The starting design is an antibody Fv that sits against a DUF3850 domain-containing protein from Micromonosporaceae, making much of its contact through a long, acidic CDR-H3. All structures and binding outcomes here are computed predictions, not measurements.

Target: MTGNRLLATPEPKPGDVLIIGREASVQFADDRAIRLRVIAVDCKWTYDGWIWLTGYVIDRYGNAAERREIFVQRHGLYRLPRRTET

Starting design: VH: EVQLVESGGGLVQPGRSLRLSCTASGFTLRFYYMSWVRQAPGKGLEWVAEIEKSFFGGHTEYAESVKGRFTISRDDSKSIVYLQMNSLRTEDTALYYCTRDQEEIDDDDDKIIYYMDVWGKGTTVTVSS VL: DIQMTQSPSSVSASVGDRVTITCRASQSVNSYLNWYQQKPGKAPKLLIYAASNLQSGVPSRFSGSGSGTDFTLTISSLQPEDFASYFCQQEKSYPFTFGGGTKVEME

Backbone model:
């Protein structure tokens, strides 16, 4: 079993639950960090390494709060593992 | 190897203070919720406090019996979680465990579930005159 | 606070017996319920999380069921290493309360 269960995810997919913080964009630093359930990923018309994500902001139990589109550095993205990966 | 090691317990008089430390190894502390759970001699388990991952600013929660007296904190750069215990009472006498709280997606309904997947060996706090 | 009522408080059983432990919550915890095993002098060890999911390395004779307020831990055929105390715990809402424990001991 690996020691880290929060997985680096530079290539996110619809259905992933991402932890979005400072490494993805400074606007999400500290208290502004969010959980995002990904609906869509769009790499078109972007800077190298930056992508658009569409998804739902969710609370600690996975309940959706609002839909957002965000622009983030993909190398700063982390996802929660699914039970099947454990 | 994932491991939690508690320290700082001891014998203290009522009204005094202690600080417990939980040293984590084998994983990246900043990504985890962490808790303290205590067990009085011969008794069951009691959740004491939780600190959320530093990602979200480190929000804390406490059992009613310790609110205002205990403070959980973390230093992710040192991989340590602390429990500052002030105004200690005899009923605080217990073995204090540090726990790592795992967070994962339930495949069936996409909810997020939590459980204490790693426990330390505990450190004993005895409060008596 | 959500009260977790665990029964029985102790059970005497023999190797090979089927053992059932129940846990009842004072209000719904959905499936946010975990089971832990604790042997004397040792730290608790996770057995089951989210009501029915078996932790890696836990023998298949352990199973959990239930949702809402009523939950069951079952040991289908008790083994010598299963004599221990068992605790349920809810993580639906603060404070994350534990049941009072069930001691499974040799008859």
């Amino acid at each position: 079993m690996t020691g880290n269960r929060l997985l680096a995810t530079p290539e996110p997919k619809p259905g992933d639950v991402l932890i979005i913080g400072r490494e993805a964009s400074v606007q999400f630093a500290d208290d502004r960090a969010i959980r995002l359930r990904v609906i869509a990923v769009d790499c078109k018309w972007t800077y190298d390494g930056w992508i658009w994500l569409t998804g739902y902001v969710i609370d600690r139990y996975g309940n959706a709060a609002e839909r957002r589109e965000i622009f983030v550095q993909r190398h700063g993205l982390y996802r929660l593992p699914r039970r099947t990966e454990t | 190897e994932v491991q939690l090691v508690e320290s700082g317990g001891g014998l203290v008089q009522p009204g005094r203070s202690l600080r417990l430390s939980c040293t984590a190894s084998g994983f990246t502390l900043r990504f985890y919720y962490m808790s303290w759970v205590r067990q009085a001699p011969g008794k069951g388990l009691e959740w004491v406090a939780e600190i959320e991952k530093s990602f979200f600013g480190g929000h804390t929660e406490y059992a009613e019996s310790v609110k205002g007296r205990f403070t959980i904190s973390r230093d992710d750069s040192k991989s340590i979680v602390y429990l500052q215990m002030n105004s200690l009472r005899t009923e605080d006498t217990a073995l204090y465990y540090c726990t790592r709280d795992q967070e994962e997606i339930d495949d069936d309904d996409d909810k997020i579930i939590y459980y204490m997947d790693v426990w330390g060996k505990g450190t004993t706090v005895t409060v008596s005159s | 606070d959500i009260q977790m009522t665990q029964s029985p408080s102790s059970v005497s059983a023999s190797v090979g017996d089927r053992v059932t432990i129940t846990c009842r919550a004072s209000q719904s915890v959905n499936s946010y319920l975990n089971w832990y095993q604790q042997k004397p002098g040792k730290a608790p060890k996770l057995l089951i999380y989210a009501a029915s999911n078996l932790q890696s390395g836990v023998p298949s004779r352990f199973s959990g069921s239930g949702s809402g307020t009523d939950f069951t831990l079952t040991i289908s055929s008790l083994q010598p290493e299963d004599f221990a105390s068992y605790f349920c715990q809810q993580e639906k809402s603060y404070p994350f309360t534990f049941g009072g424990g069930t001691k499974v001991e040799m008859e």

Numbering is sequential along each chain. Binder residues are marked HC (heavy chain) or LC (light chain), and unmarked residues are the target's.

CDR-H3 forms salt bridges with Arg5, Arg35, Arg82 and Arg83 and rests HC Ile105 against Val17 and Leu80. HC Phe55 and HC Phe56 cover Ile19, CDR-H1 meets the target's N-terminus, and both chains gather around Arg60 and Tyr61. Each mutant is compared with the parent sequence, the best design so far, and only improvements carry forward.

The first mutant is HC F27T+D107V. HC Phe27 touches Gly3, while HC Asp107 pairs with Arg82 and hydrogen-bonds to Thr84. The binder is now predicted to bind less readily. Both replacements only graze the target and HC Thr28 loses its bonds to Asn4, so either site could be responsible.

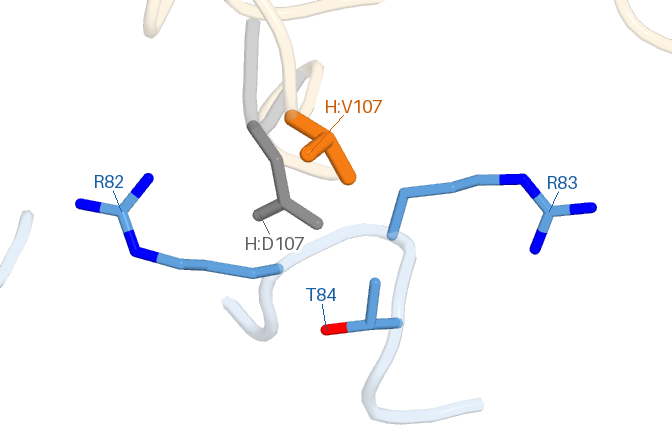
HC D107V near Arg82 and Thr84, with the old side chain gray, the new one orange and target residues blue. The close-ups each come from a single predicted structure, whose polar contacts are dashed; a bond that most other predictions lack is treated as absent in the text.

HC F56R+Y114H with LC E91N changes a ring lying across Ile19 and Ala33 to Arg35, and two residues bonded to Arg60 and Tyr61, respectively. It may render the binder less potent. HC His114 still holds Arg60, but HC Arg56 leaves Ile19 and sits near the like-charged Arg35, and LC Asn91 loses the Tyr61 bond. Both are plausible costs.

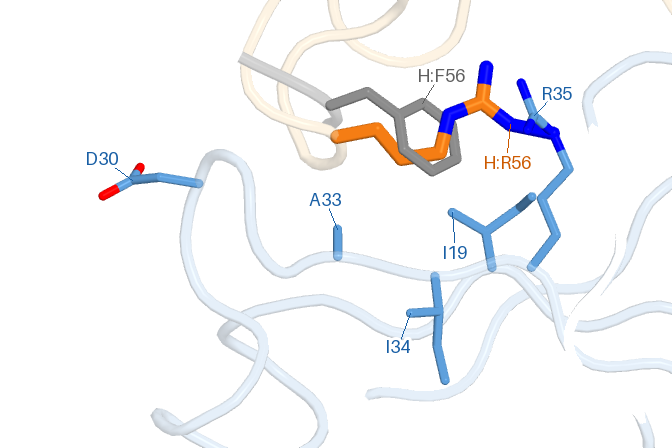
HC F56R beside Ile19, Ala33 and Arg35.

HC F56R+E104M with LC Y32I+F96D replaces the same ring, a salt bridge to Arg5 and two aromatics near Tyr61. The set is predicted to be neutral for binding. HC Arg56 keeps Ile19 this time, but the bridge is gone and neither new LC residue makes lasting contact. The contacts do not explain this tolerance.

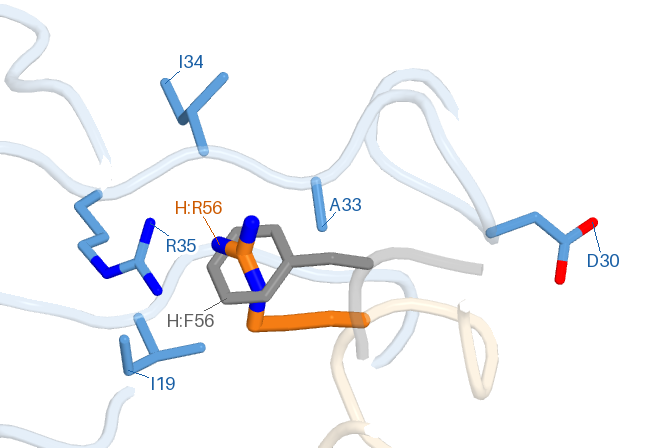
HC F56R with Ile19, Ile34 and Arg35.

HC Y33F+I105V removes a hydroxyl bonded to Arg35 and shortens the side chain against Val17 and Leu80. With both in place, modelled binding is stronger, and this becomes the parent sequence. HC Val105 keeps the isoleucine's contacts, including backbone bonds to Pro81 and Arg83, while HC Phe33 only brushes Arg35 and Arg60. The hydroxyl seems dispensable, though the source of the gain is unclear.

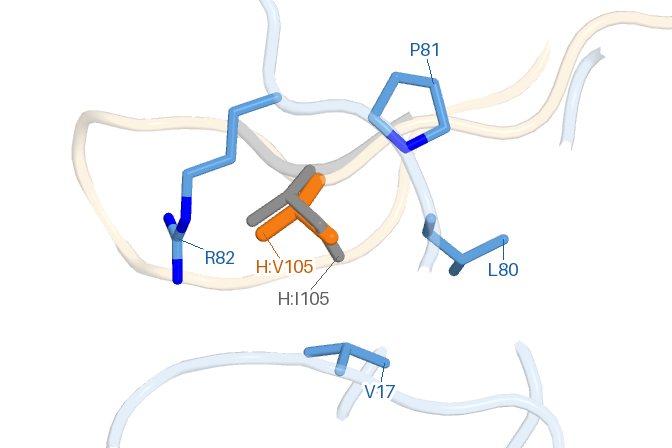
HC I105V beside Val17, Leu80 and Pro81.

HC F56L+D101K+E103H+E104Y alters the ring on Ile19, a free aspartate, the salt bridge to Arg35 and a contact with Arg83. The binder is expected to bind about as before. HC Lys101 brings like charge near Arg60, but HC Glu52 takes over the Arg35 bridge and HC Tyr104 spreads along Pro81 to Arg83, perhaps balancing the losses.

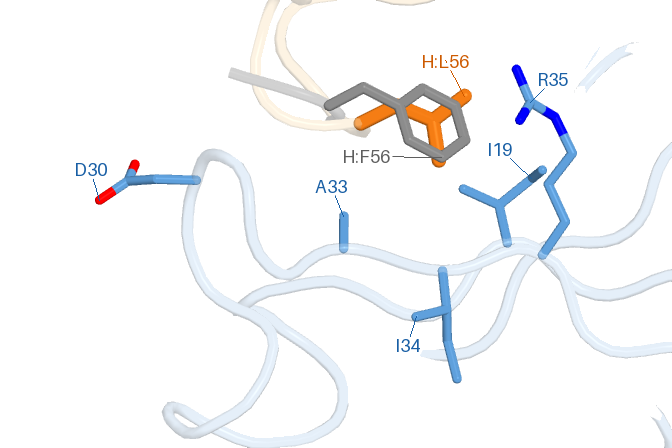
HC F56L beside Ile19, Ala33 and Arg35.

HC D106I+D110G removes aspartates paired with Arg83 and Arg82, respectively. The prediction is a less potent binder. HC Ile106 leans on Arg83 and HC Gly110 makes only glancing contact. Neighboring aspartates swap partners, apparently without making up the loss.

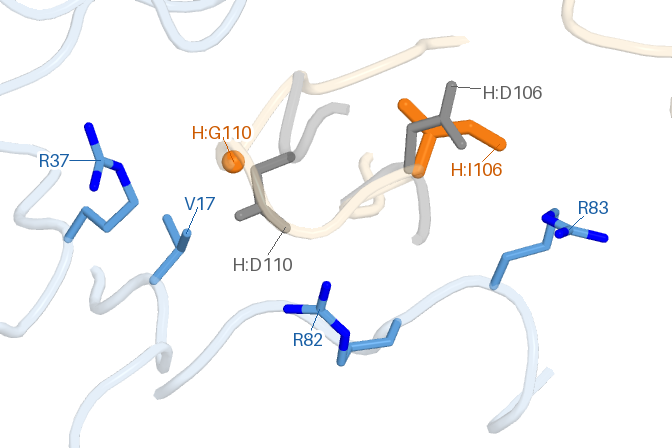
HC D106I+D110G near Arg37, Arg82 and Arg83.

HC D106I+D110G+I113S+Y115G repeats that pair and adds substitutions at two positions with no stable target contact. It is predicted to favor binding and becomes the parent sequence. HC Ile106 now occupies the site HC Val105 held, against Val17 and Leu80 with backbone bonds to Pro81 and Arg83, and HC Glu104 pairs with Arg35. Since the pair alone fared worse, the added substitutions probably let the loop slip by one residue.

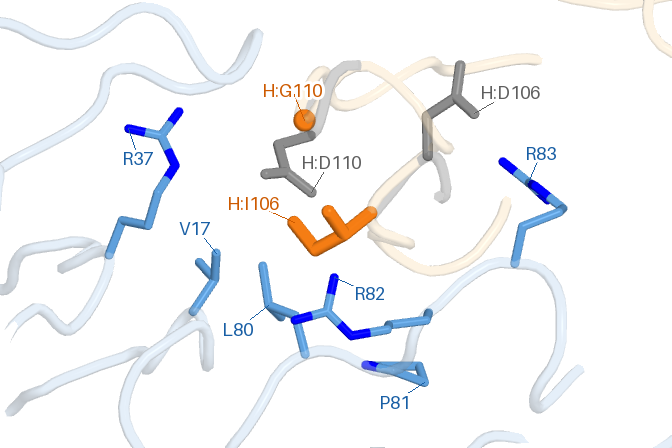
HC D106I+D110G with Val17, Arg37, Leu80 and Arg83.

HC E104D with LC Y49M shortens Arg35's new partner and removes a tyrosine bonded to Arg83. Computed binding is weaker than for the parent sequence. HC Asp104 keeps the salt bridge, whereas LC Met49 hardly reaches Arg83, making the lost tyrosine a possible cause.

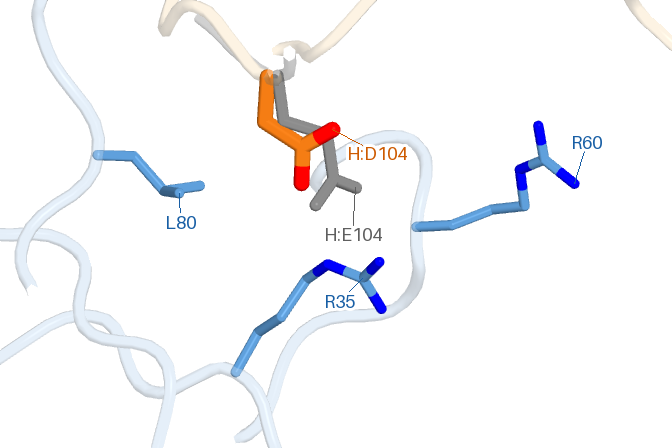
HC E104D near Arg35 and Leu80.

HC F56L+E104D+I106T with LC E91A changes residues touching Ile19, Arg35, Val17 and Tyr61, respectively. The binder is predicted to bind far less readily. LC Ala91 keeps its backbone bond, but HC Asp104 loses Arg35 and HC Thr106 leaves the hydrophobic site. Threonine may be too small and polar to anchor the loop.

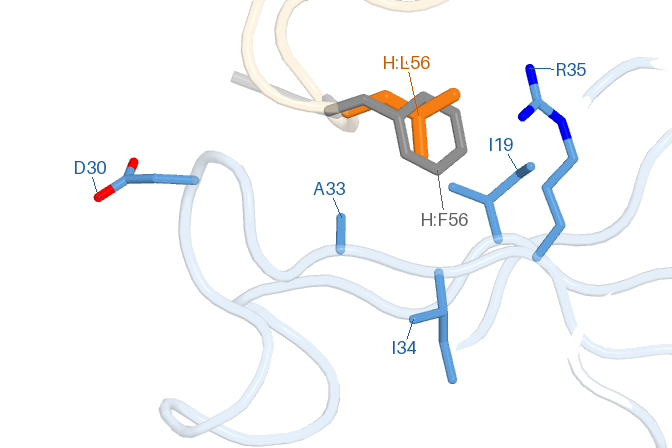
HC F56L with Ile19, Ala33 and Ile34.

HC R30L+F55I+Y114W with LC Y49N replaces a faint Glu23 contact, a ring spanning Ile19 to Gly21 and Tyr78, and tyrosines bonded to Arg60 and Arg83. It may leave the binder about equally potent. HC Trp114 preserves its contacts, HC Ile55 keeps only Ile19, and LC Asn49 disengages. LC Tyr49 thus seems replaceable in some settings, although no compensation is obvious.

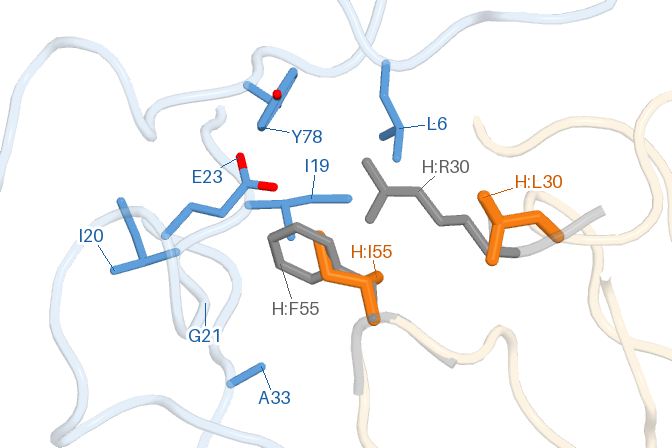
HC R30L+F55I near Ile19, Glu23 and Tyr78.

HC F31S with LC Y32F+Y49G alters aromatics touching Leu6, Tyr61 and Arg83. The set is predicted to be strongly unfavorable for binding. No reliable pose emerges, so it is only a guess that weakening three separate contacts unseats the binder.

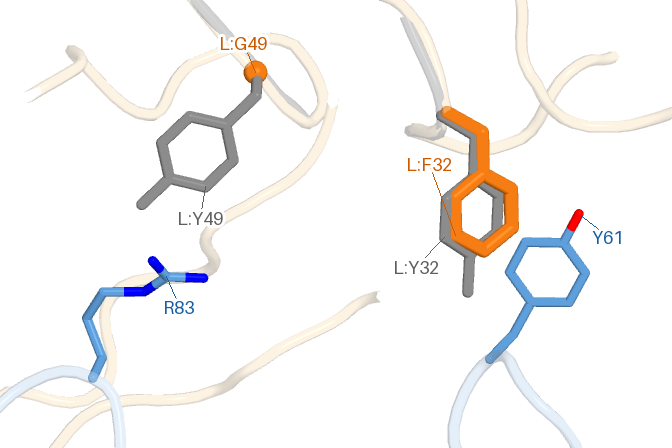
LC Y32F+Y49G laid onto the parent sequence's pose, near Tyr61 and Arg83.

HC I106Y+D107Y with LC E91Y replaces the residue on Val17 and Leu80, the aspartate now paired with Arg83, and a backbone partner of Tyr61. With these in place, modelled binding is much weaker. All three tyrosines touch the target, but the salt bridge disappears, as do hydrogen bonds to Asn63 and Arg60. The extra bulk may distort the loop.

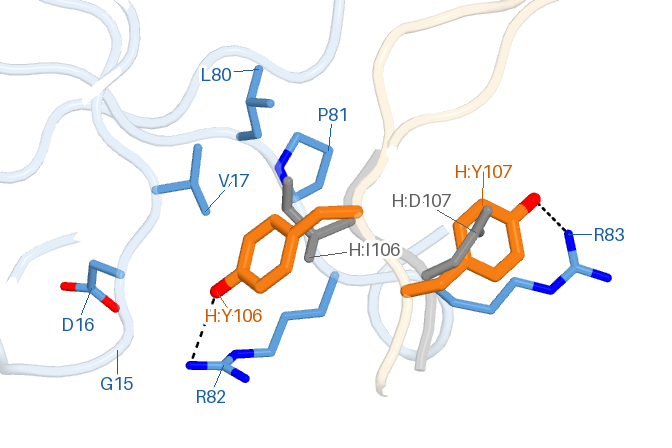
HC I106Y+D107Y beside Val17, Leu80 and Arg83.

HC G26Y+T28Y+Y32T+E103Y faces the target's N-terminus, where HC Tyr32 touches Asn4 and HC Glu103 bonds to the Arg5 backbone. The binder is expected to bind far less readily. The new tyrosines reach Met1, Asn4 and Arg5, so contacts alone do not explain the drop. Covering a possibly flexible tail may be worth little.

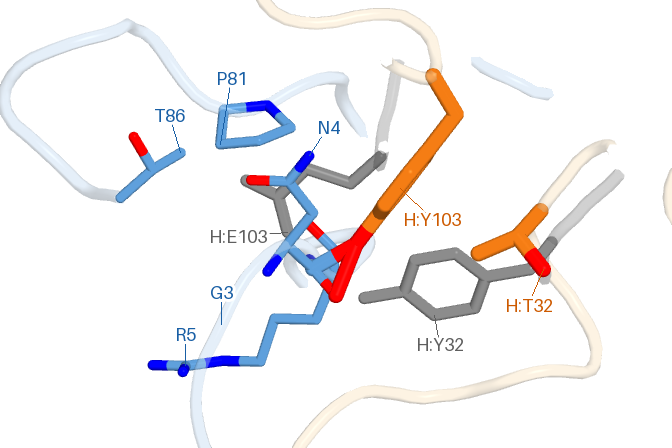
HC Y32T+E103Y near Gly3, Asn4 and Arg5.

HC T28S+I112H+Y114W with LC E91Y changes a faint Asn4 contact and three residues around Arg60 and Tyr61. It may render the binder much less potent. HC His112 keeps the backbone pairing but loses Gly62, and LC Lys92 loses its bond to Tyr61. HC Y114W was tolerated earlier, which points to the histidine, LC Tyr91 or their combined crowding.

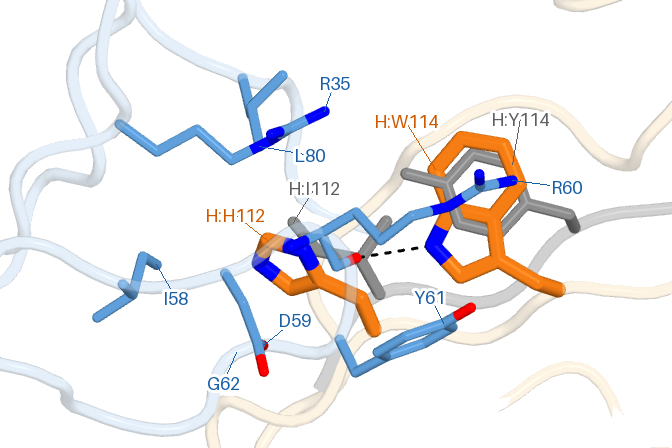
HC I112H+Y114W around Arg60, Tyr61 and Gly62.

HC Y32F+K53P+G58S changes the tyrosine on Asn4 and two CDR-H2 residues without lasting contacts. It is predicted to be favorable for binding and becomes the parent sequence. None of the new residues holds the target, but HC Phe31 regains Tyr78. Proline may stiffen the loop, and removing lysine may ease repulsion from this arginine-rich surface.

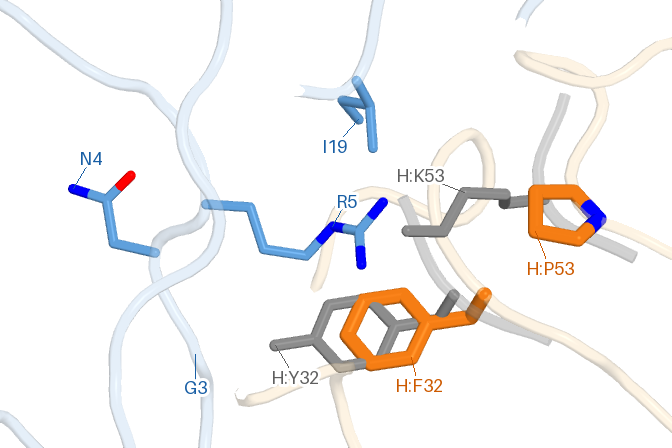
HC Y32F+K53P with Asn4, Arg5 and Ile19.

HC V105I with LC F96L alters a valine along Pro81 to Arg83 and Thr86, and a ring skimming Arg60 and Tyr61. Computed binding is about the same as for the parent sequence. HC Ile105 retains Arg82 and Arg83 while LC Leu96 stands clear, suggesting some latitude at both positions.

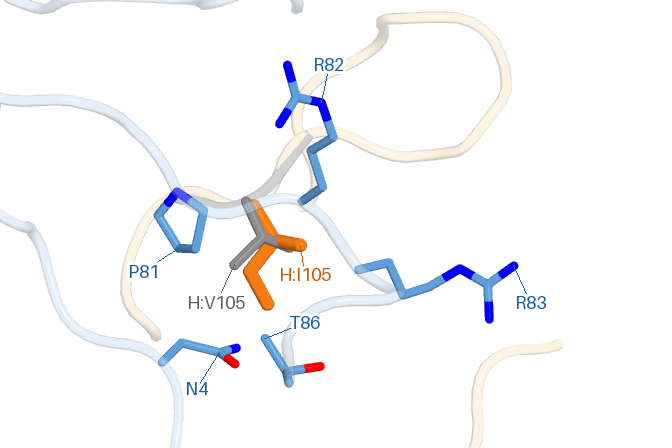
HC V105I beside Pro81, Arg83 and Thr86.

HC G57Q+E104W+Y114N with LC E91M replaces a glycine near Asp31 and partners of Arg35, Arg60 and Tyr61. The binder is predicted to bind far less readily. HC Trp104 leaves Arg35 and Leu80 for Arg5, and HC Asn114 releases Arg60. These losses probably outweigh HC Gln57's contact with Asp31.

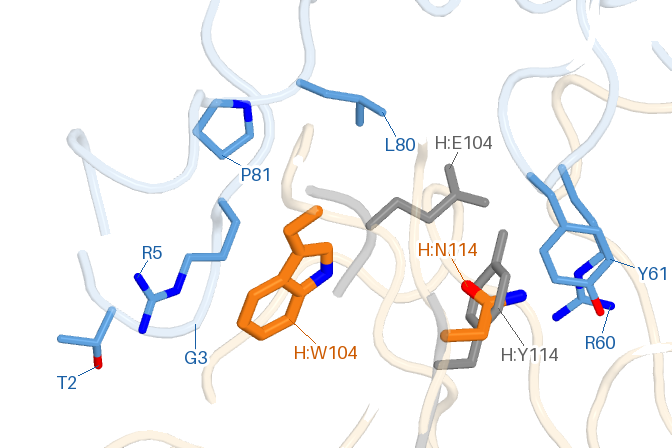
HC E104W+Y114N with Arg5, Arg60, Tyr61 and Leu80.

HC F33Y+P53R+V105I+S113I changes residues touching Arg60 and Pro81 to Arg83, plus two off the interface. It may render the binder far less potent. HC Tyr33 bonds to Arg35 again, but HC Arg53 brings positive charge near that arginine, and HC Asp107 loses its bridge to Arg83. Repulsion and a disturbed CDR-H3 may both contribute.

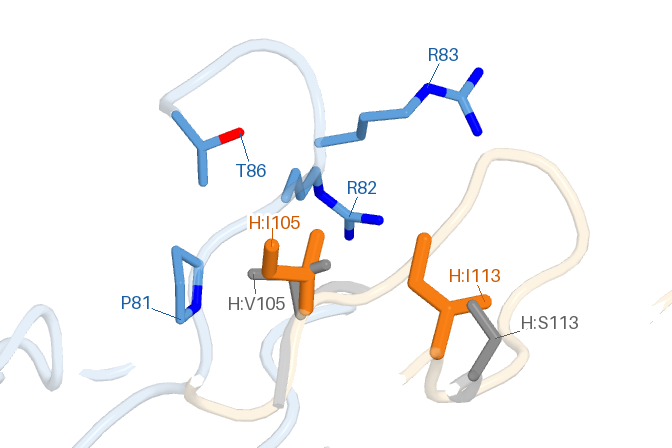
HC V105I+S113I with Arg82, Arg83 and Thr86.

The best design carries HC Y32F+Y33F+K53P+G58S+I105V+D106I+D110G+I113S+Y115G with an unchanged LC. It has a confidently modelled interface and is predicted to bind far better than the starting design.

Final design: VH: EVQLVESGGGLVQPGRSLRLSCTASGFTLRFFFMSWVRQAPGKGLEWVAEIEPSFFGSHTEYAESVKGRFTISRDDSKSIVYLQMNSLRTEDTALYYCTRDQEEVIDDDGKISYGMDVWGKGTTVTVSS VL: DIQMTQSPSSVSASVGDRVTITCRASQSVNSYLNWYQQKPGKAPKLLIYAASNLQSGVPSRFSGSGSGTDFTLTISSLQPEDFASYFCQQEKSYPFTFGGGTKVEME

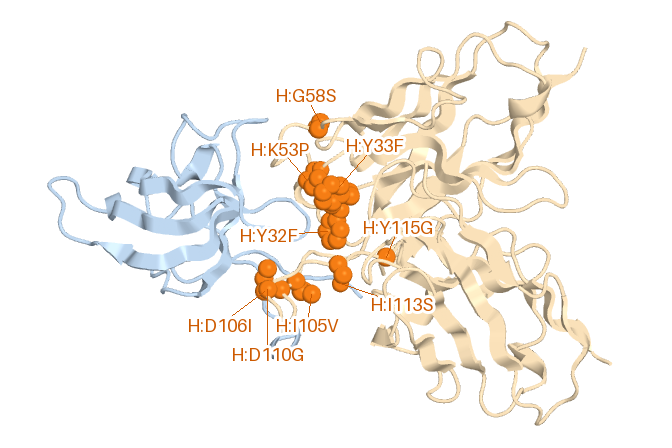
The final complex, with the target pale blue, the binder pale orange and side chains that differ from the start as orange spheres.

The predictions favor a binder that holds three patches. At Val17 and Leu80, they favor an aliphatic anchor, HC Ile106, whose backbone pairs with Pro81 and Arg83, flanked by HC Glu104 and HC Asp107 to meet Arg35 and Arg83. Around Arg60 and Tyr61, they favor hydrophobic HC Ile112, a large aromatic at HC 114, acidic HC Glu50 and backbone bonds from LC 91 and LC 92. Over Ile19 and its neighbors, the best design uses phenylalanines at HC 31, 55 and 56, though the latter two can be replaced in some combinations.

Loop shape appears to matter too, as gains accompany small residues at HC 113 and 115 and proline at HC 53. The predictions disfavor combinations that put a small polar residue at the anchor, crowd Tyr61, strip several aromatic contacts or remove acids without reseating the loop, and no mutant adding arginine near Arg35 improves. Because every mutant carries several substitutions, these single-position preferences remain inferences.